The starting design is a 113-residue nanobody modelled against a DUF960 domain-containing protein from Enterococcus. All three of its CDR loops rest on a site where hydrophobic strand residues are bordered by acidic loops.

Target sequence: MFDNSQKRYVTRGVNTQISHQIQLACWRLIDRENQLDNELDYLQIFEFEVLTPRHLAIIHRQEEPERINRIIIELIECTILDTEKLWVIDDGSTQTMLLPEEY

Starting nanobody: DVQLVESGGGLVQPGGSLRLSCAASESIAGILLMAWYRQGPGEQRELVAVIPRGGKPRYADSVKGRFTISRDNAKNMVYLLMSNLRPEDTAVYYCNRYNAGPWGQGTQVTVSS

Modelled complex:
């Protein structure tokens, strides 16, 4: 699940609304779970909470097996979108980062 | 939006089999994750099975080894083959995208002696 040999895609909505820093942080969180040999669900859910103009909390969760982790990152720029959910899906062939409304 | 219509439910004795069908109004070839859910009387809706576009299905523990989900992208169909049915499988069964709504009418499955 989320194998490095699969192609990774980002939708137009994500590219226009979510900074490259935040996109990369979300991919890194998935890759760290794989490096730790933790079981991953098809759907990886990210929720964002702006703590300060320079600090973002990222809540990374999945349903099966149920897992929730929270990290804080320091933003290079204050460019986060006010709506704060992001999904990554492994459909067996590709990995796609998308906004929930694009699903 | 894709319209999804469930069918194939009915009354069956314990140990029996049914095949549920989910007909889509548009192509499902681009839909990443399809799923079957069920809701028993007075219960919350629960996931039964998930089938990704290009990978292996996953099943709830309560149905592993008894149920098989499949999809036919050419016919725009998703199926749930249910075998060795038990009274606790009695529910309205719904087809949808994984983690999506809204919900159709579903199809009633009743397992009773």
């Amino acid at each position: 699940m989320f194998d490095n040999s699969q192609k990774r895609y980002v939708t137009r909505g994500v590219n226009t609304q979510i900074s490259h820093q935040i996109q990369l942080a979300c991919w890194r969180l998935i890759d760290r779970e794989n490096q730790l040999d933790n079981e991953l669900d098809y759907l990886q859910i990210f929720e964002f909470e702006v703590l300060t103009p320079r600090h973002l909390a990222i809540i990374h969760r999945q349903e099966e097996p149920e897992r929730i982790n929270r990290i804080i990152i320091e933003l290079i720029e204050c460019t986060i979108l006010d709506t704060e959910k992001l999904w990554v899906i492994d459909d067996g062939s590709t990995q796609t980062m998308l906004l929930p409304e694009e699903y | 939006d894709v319209q999804l219509v469930e069918s194939g439910g009915g009354l069956v004795q314990p140990g029996g089999s049914l095949r549920l069908s989910c007909a889509a109004s548009e192509s499902i070839a681009g839909i990443l994750l399809m799923a079957w859910y069920r809701q028993g009387p007075g219960e919350q809706r629960e996931l039964v099975a998930v089938i990704p576009r290009g990978g292996k299905p996953r099943y709830a523990d309560s149905v592993k080894g008894r149920f098989t989900i499949s999809r036919d992208n050419a016919k725009n169909m998703v199926y749930l083959l249910m075998s060795n049915l038990r009274p606790e499988d009695t529910a309205v069964y719904y087809c949808n995208r994984y983690n999506a709504g809204p919900w159709g009418q579903g199809t009633q499955v009743t397992v009773s002696s």

Residues are numbered sequentially along each chain, not by an antibody scheme. In CDR1, Leu32 and Leu33 cover target Ile89. CDR2 lies between target Tyr42 and Asp91, with Pro52 touching both, while Arg53 and Arg58 form salt bridges to target Asp91 and Asp41, respectively. In CDR3, Arg97 holds the target's last residue, Tyr103, and Tyr98 and Asn99 meet target Leu43. All structures and binding effects here are computed, not measured, and may be mistaken.

The first variant is Gly54Tyr, at a CDR2 glycine whose backbone hydrogen-bonds to that of target Asp91. It scores about level with the start, which remains the working design. The tyrosine keeps the bond and lays its ring against target Gly92 and Ser93, so there appears to be room for a large side chain, though the added contact brings no clear benefit.

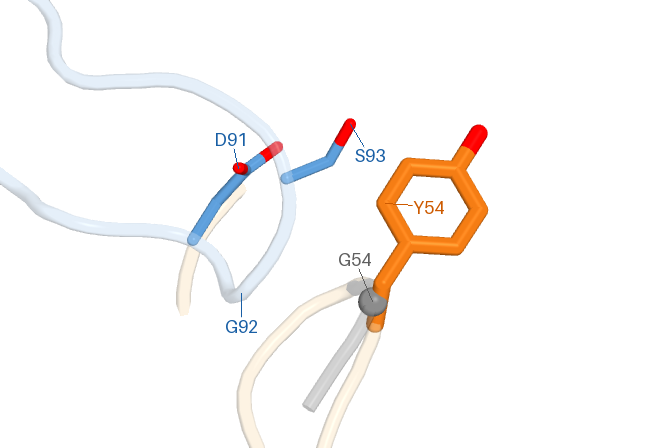
Gly54Tyr beside target Asp91, Gly92 and Ser93, with the old residue in gray, the new side chain in orange and the target's residues in blue. These views use one predicted model apiece and draw its polar contacts as dashes; the text follows the consensus of the predictions, so the two can differ.

Asn99Leu replaces a polar CDR3 residue that rests on target Leu43. The substitution is predicted to be harmless but no improvement, and is set aside. Leucine still touches target Leu43 and also reaches Glu63; being close to asparagine in size, it probably fits with little adjustment.

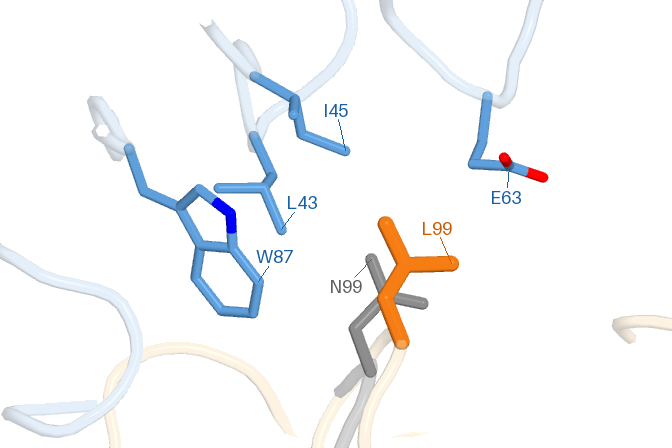
Asn99Leu with target Leu43, Ile45, Glu63 and Trp87.

Pro52Ile changes the CDR2 residue seated between target Tyr42 and Asp91. The result is a large predicted loss, and the nanobody can no longer be placed reliably on the target. Proline's compact ring restrains the backbone, and may shape the loop in a way that branched isoleucine cannot.

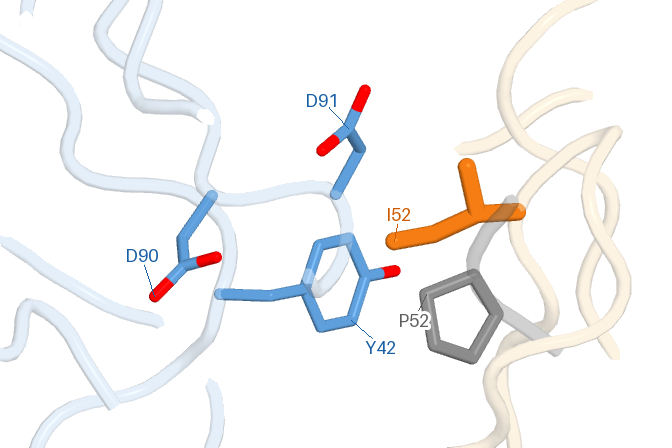
Pro52Ile with target Tyr42, Asp90 and Asp91.

In CDR3, Tyr98Gln alters a residue that hydrogen-bonds to target Asp41, leans on Leu43 and bonds through its backbone to Tyr103. This variant scores far below the working design and yields no dependable model of the complex. Glutamine can form hydrogen bonds, but may be too short to reach target Asp41 while covering Leu43.

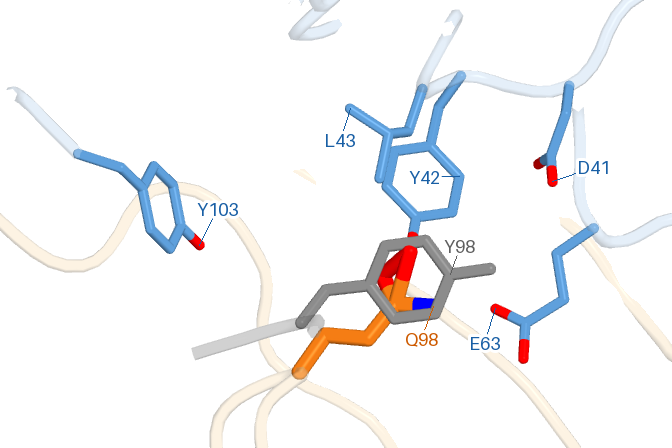
Tyr98Gln with target Asp41, Leu43, Glu63 and Tyr103.

Gly54Tyr/Tyr98Arg changes both the glycine bonded to target Asp91 and the tyrosine that meets target Asp41, Leu43 and Tyr103. The pair is expected to hurt badly, and its position on the target is uncertain. Since Gly54Tyr alone is neutral, the likely difficulty is Arg98 among these particular neighbors, though there are no reliable contacts to show why.

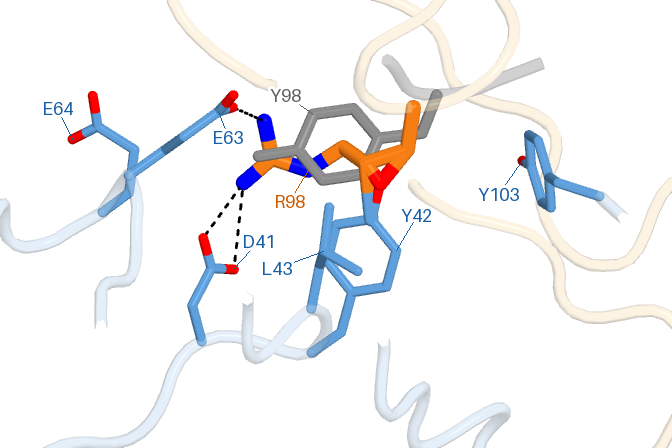
The Tyr98Arg substitution of this pair, with target Asp41, Leu43, Glu63 and Tyr103.

Leu33Val/Arg53Leu shortens the CDR1 leucine lying on target Tyr42 and Ile89 and removes the arginine paired with target Asp91. Together they are predicted to be very harmful, with no convincing docked arrangement. Reduced hydrophobic reach and a missing salt bridge are both plausible causes, and this variant cannot separate them.

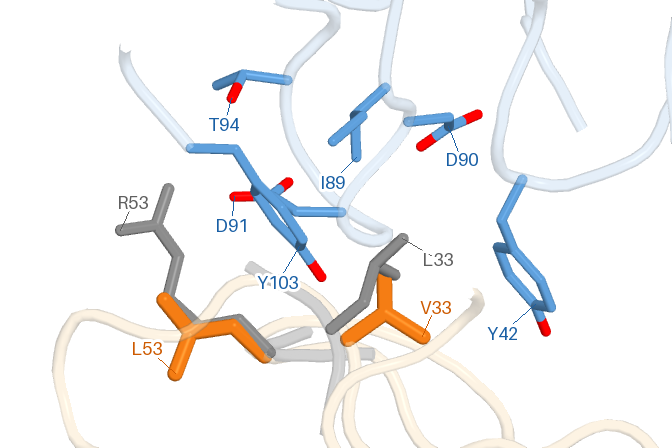
Leu33Val/Arg53Leu with target Tyr42, Ile89, Asp91 and Tyr103.

Next comes Gly55Leu/Arg97Lys. The binder's Gly55 only grazes target Asp91 and Gly92, whereas Arg97 lies against target Tyr103 and hydrogen-bonds to its backbone. The variant scores far below the working design, leaving its contacts unresolved. The CDR2 turn may need glycine's flexibility, or lysine may be a poor stand-in for arginine's flat guanidinium group despite sharing its charge.

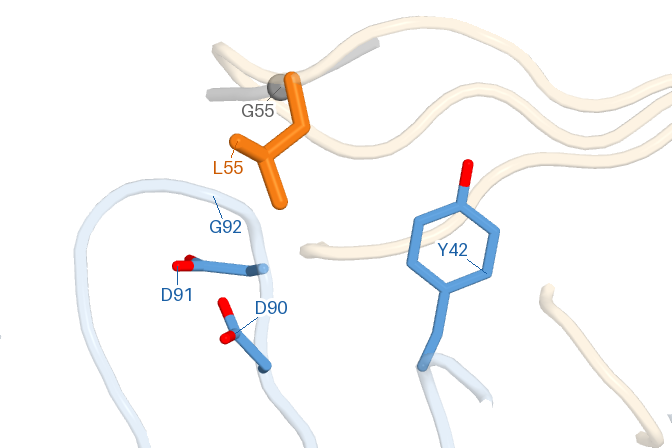
Gly55Leu overlaid on the working design's pose, near target Tyr42, Asp90, Asp91 and Gly92.

Leu33Phe puts an aromatic ring in place of the leucine that contacts target Tyr42 and Ile89 and makes a backbone hydrogen bond to Tyr103. A large predicted loss follows, without a trustworthy binding geometry. Both side chains are hydrophobic, which suggests that size and shape matter in this space.

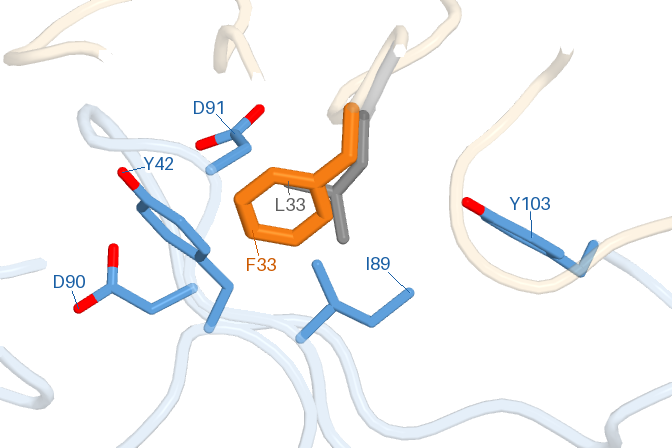
Leu33Phe overlaid on the working design's pose, with target Tyr42, Ile89 and Tyr103.

Gly55Thr/Tyr98Arg replaces the glycine at the edge of target Asp91 and Gly92, along with the tyrosine over target Asp41 and Leu43. The combination is predicted to be strongly harmful, and no clear placement emerges. Threonine could strain the turn, or arginine could sit poorly in CDR3 as it stands; neither effect is isolated.

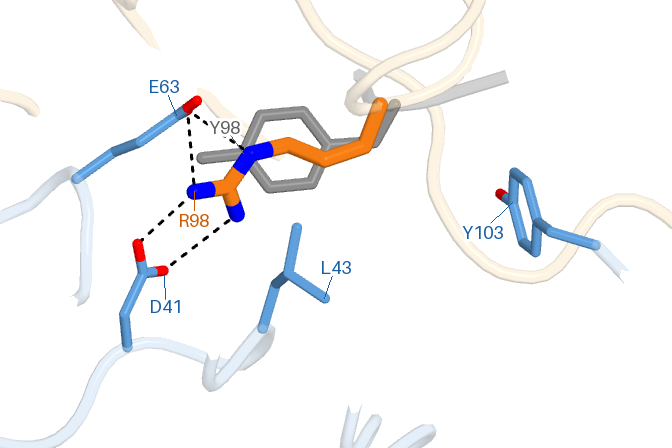
The Tyr98Arg half of the variant, with target Asp41, Leu43, Glu63 and Tyr103.

Gly54Tyr/Asn99Leu joins two earlier substitutions, at the glycine bonded to target Asp91 and the asparagine touching target Leu43. The pair scores above the start and becomes the working design. Tyr54 keeps the backbone bond and covers target Gly92 and Ser93, while Leu99 contacts target Leu43 and Glu63. Each makes the same contacts alone, so two small contributions on separate loops may be adding up to a detectable one.

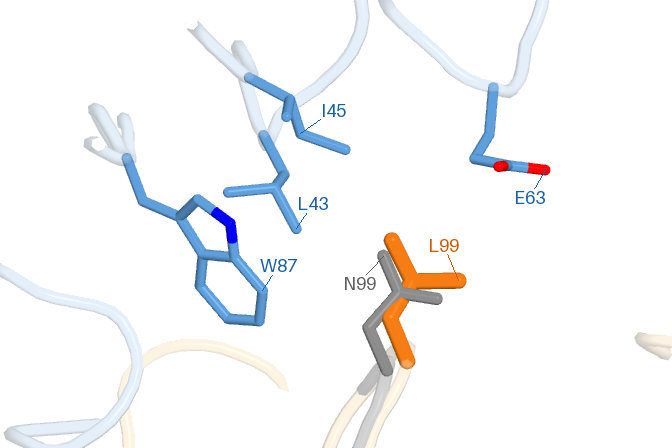
The Asn99Leu substitution of the pair, with target Leu43, Ile45, Glu63 and Trp87.

On this background, Gly30Asn adds a side chain at a CDR1 position with no lasting target contact. The prediction is essentially unchanged, and glycine stays. Asn30 does not engage the target either. Elsewhere, a salt bridge that the working design makes between its Arg58 and target Glu39 disappears, apparently at little cost.

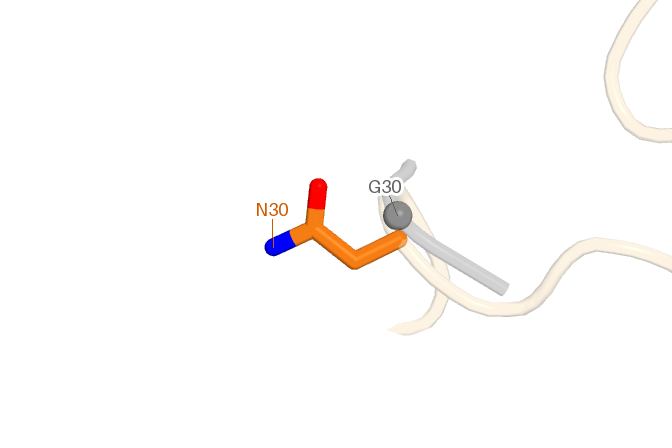
Gly30Asn, with no target residue near enough to be drawn.

Leu32Lys introduces a positive charge where the CDR1 leucine touches target Ile89 and Asp91. It is expected to hurt greatly, and the modelled complex becomes unreliable. Although an aspartate is nearby, hydrophobic cover for target Ile89 probably matters more than a possible charge pair.

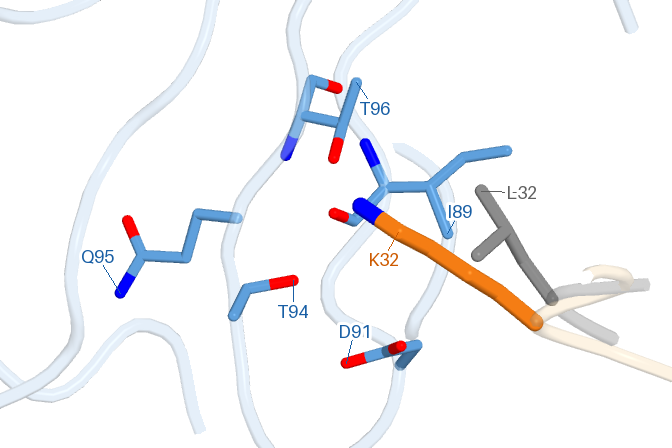
Leu32Lys overlaid on the working design's pose, with target Ile89, Asp91 and Thr94.

Pro52Lys places a long, charged side chain at the proline between target Tyr42 and Asp91. This scores far below the working design, with no settled orientation on the target. Isoleucine and lysine differ greatly yet fare alike, which points to a need for proline's own shape and rigidity.

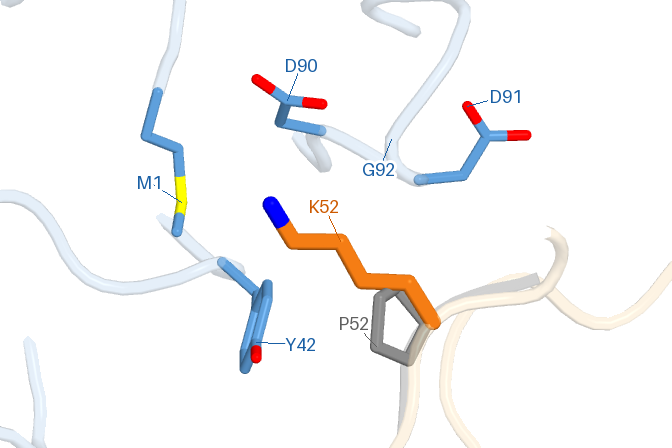
Pro52Lys overlaid on the working design's pose, with target Tyr42, Asp90 and Asp91.

Tyr54Phe removes the hydroxyl from the CDR2 ring lying over target Gly92 and Ser93. It brings a predicted gain and is carried forward. Phenylalanine keeps that packing and the backbone bond to target Asp91, and the binder's Leu33 now also touches target Leu43. The hydroxyl may have been giving up water without finding a partner, but the unchanged local contacts do not explain the gain.

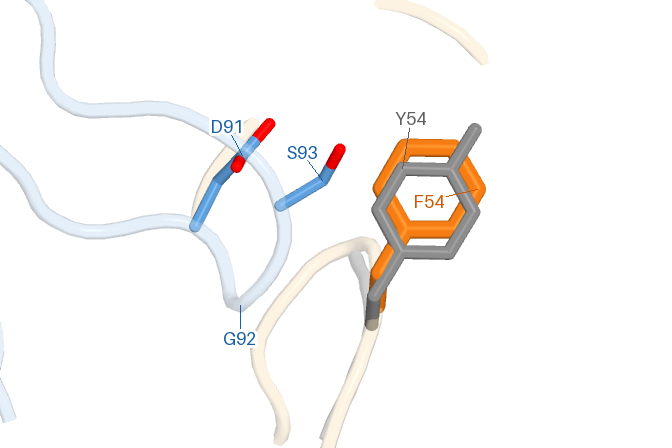
Tyr54Phe with target Asp91, Gly92 and Ser93.

Leu33Ala/Phe54Asn trims the leucine contacting target Tyr42, Leu43 and Ile89, and swaps the ring on target Gly92 and Ser93 for a small amide. The predicted loss is large, and the interface cannot be modelled with confidence. Both substitutions remove nonpolar surface. Because the start docks with only glycine at 54, Leu33Ala is the stronger suspect, though it is not tested alone.

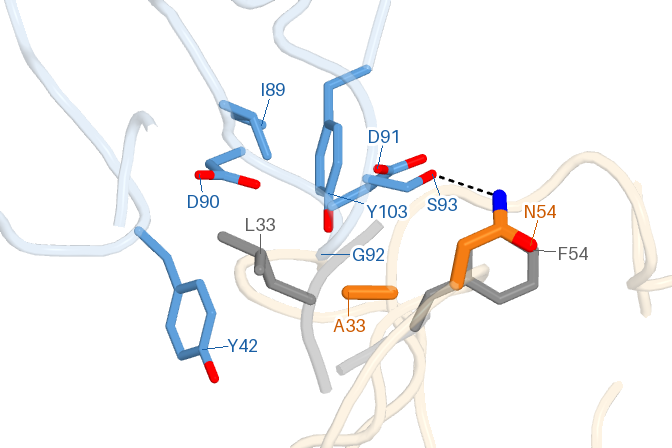
Leu33Ala/Phe54Asn with target Tyr42, Ile89, Gly92 and Ser93.

Arg97Phe exchanges the CDR3 arginine that lies along target Tyr103 and bonds to its backbone. The substitution is predicted to be very harmful, leaving no credible pose. A phenyl ring could pack against tyrosine, but it offers neither hydrogen-bond donors nor positive charge, both of which likely suit the end of the target chain.

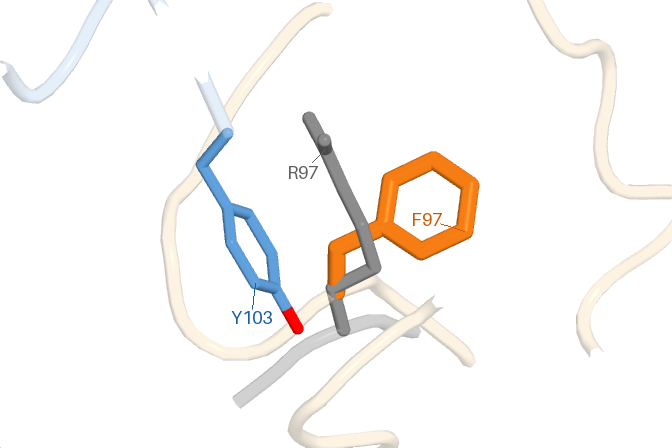
Arg97Phe with target Tyr103.

Tyr98Arg is now made alone, in a design carrying Phe54 and Leu99. Here the tyrosine touches target Asp41 and Leu43, hydrogen-bonds to Asp41 and has a backbone bond to target Tyr103. The substitution is predicted to be helpful and joins the working design.

Arg98 forms salt bridges with target Asp41 and Glu63 while still resting on Leu43, a plausible match for a long side chain with a charged tip. The surrounding interface shifts: framework Tyr37 hydrogen-bonds to target Glu63, and target Tyr103 gains packing from binder Leu32 and a bond from the Leu33 backbone. Binder Leu33 and Leu99 leave target Leu43, and Arg58 loses its backbone-mediated bond with target Tyr42. Both earlier variants containing Arg98 score poorly, and both have Asn99 and lack Phe54. The benefit therefore seems to depend on context, perhaps on the adjacent Leu99, although no variant isolates that link.

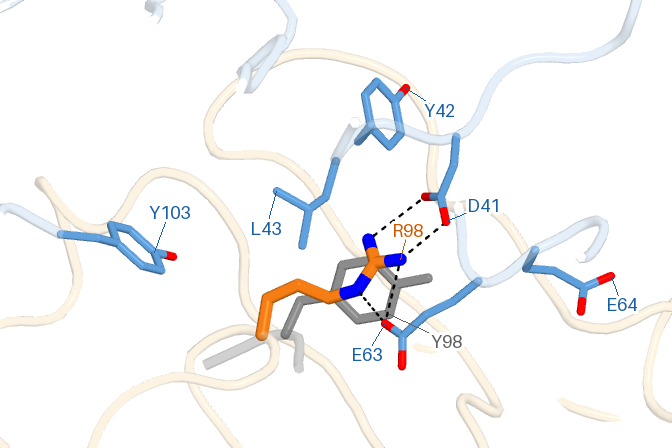
Tyr98Arg with target Asp41, Tyr42, Leu43, Glu63, Glu64 and Tyr103.

Leu99Arg puts another arginine into CDR3, replacing a leucine that now sits against target Glu63 and Trp87. It scores far below the working design and has no well-defined placement. A charge may be unwelcome beside the target's tryptophan, or a third consecutive arginine may distort the loop.

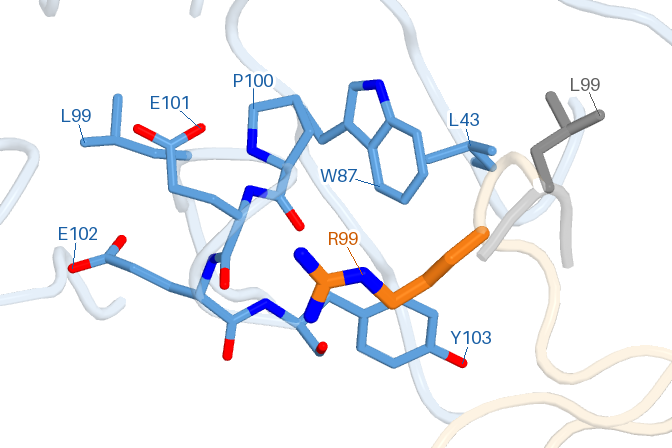
Binder Leu99Arg overlaid on the working design's pose, with target Leu43, Trp87, Glu102 and Tyr103.

The best design overall is Gly54Phe/Tyr98Arg/Asn99Leu. It scores far above the start, and its interface is predicted with confidence.

Final nanobody: DVQLVESGGGLVQPGGSLRLSCAASESIAGILLMAWYRQGPGEQRELVAVIPRFGKPRYADSVKGRFTISRDNAKNMVYLLMSNLRPEDTAVYYCNRRLAGPWGQGTQVTVSS

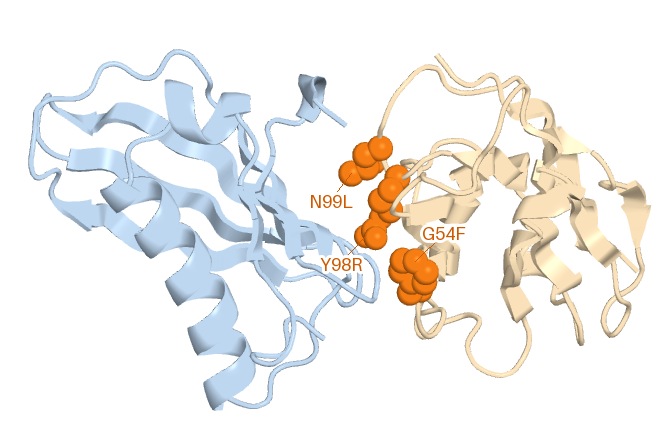
The final complex, with the target in pale blue, the nanobody in pale orange and the side chains that differ from the start as orange spheres.

The predictions favor a binder that fits closely over target Tyr42, Leu43 and Ile89 and meets the surrounding acids with well-placed arginines. On the nanobody, the core appears to be Leu32 and Leu33 for hydrophobic packing, Pro52 for the shape of CDR2, and Arg97 for holding target Tyr103. Arg53, paired with target Asp91, and Gly55 are also worth keeping, although the evidence for each comes only from double substitutions. In the final model, binder Arg58 pairs with target Glu39, while binder Asp61 lies near the like-charged target Glu64, a possible repulsion that remains untested.

The predicted gains come from an aromatic ring at binder position 54, preferably phenylalanine, over target Gly92 and Ser93; leucine at 99, against target Glu63 and Trp87; and arginine at 98, between target Asp41 and Glu63. These are best kept as a set, since Arg98 is favored only in the design that has the other two.

The predictions argue against resizing binder Leu33, replacing Pro52 or Arg97, putting glutamine at 98, or adding positive charge at 32, 52 or 99. Acidic as this site is, they favor a new charge where it can reach specific partners while preserving the hydrophobic packing beneath it.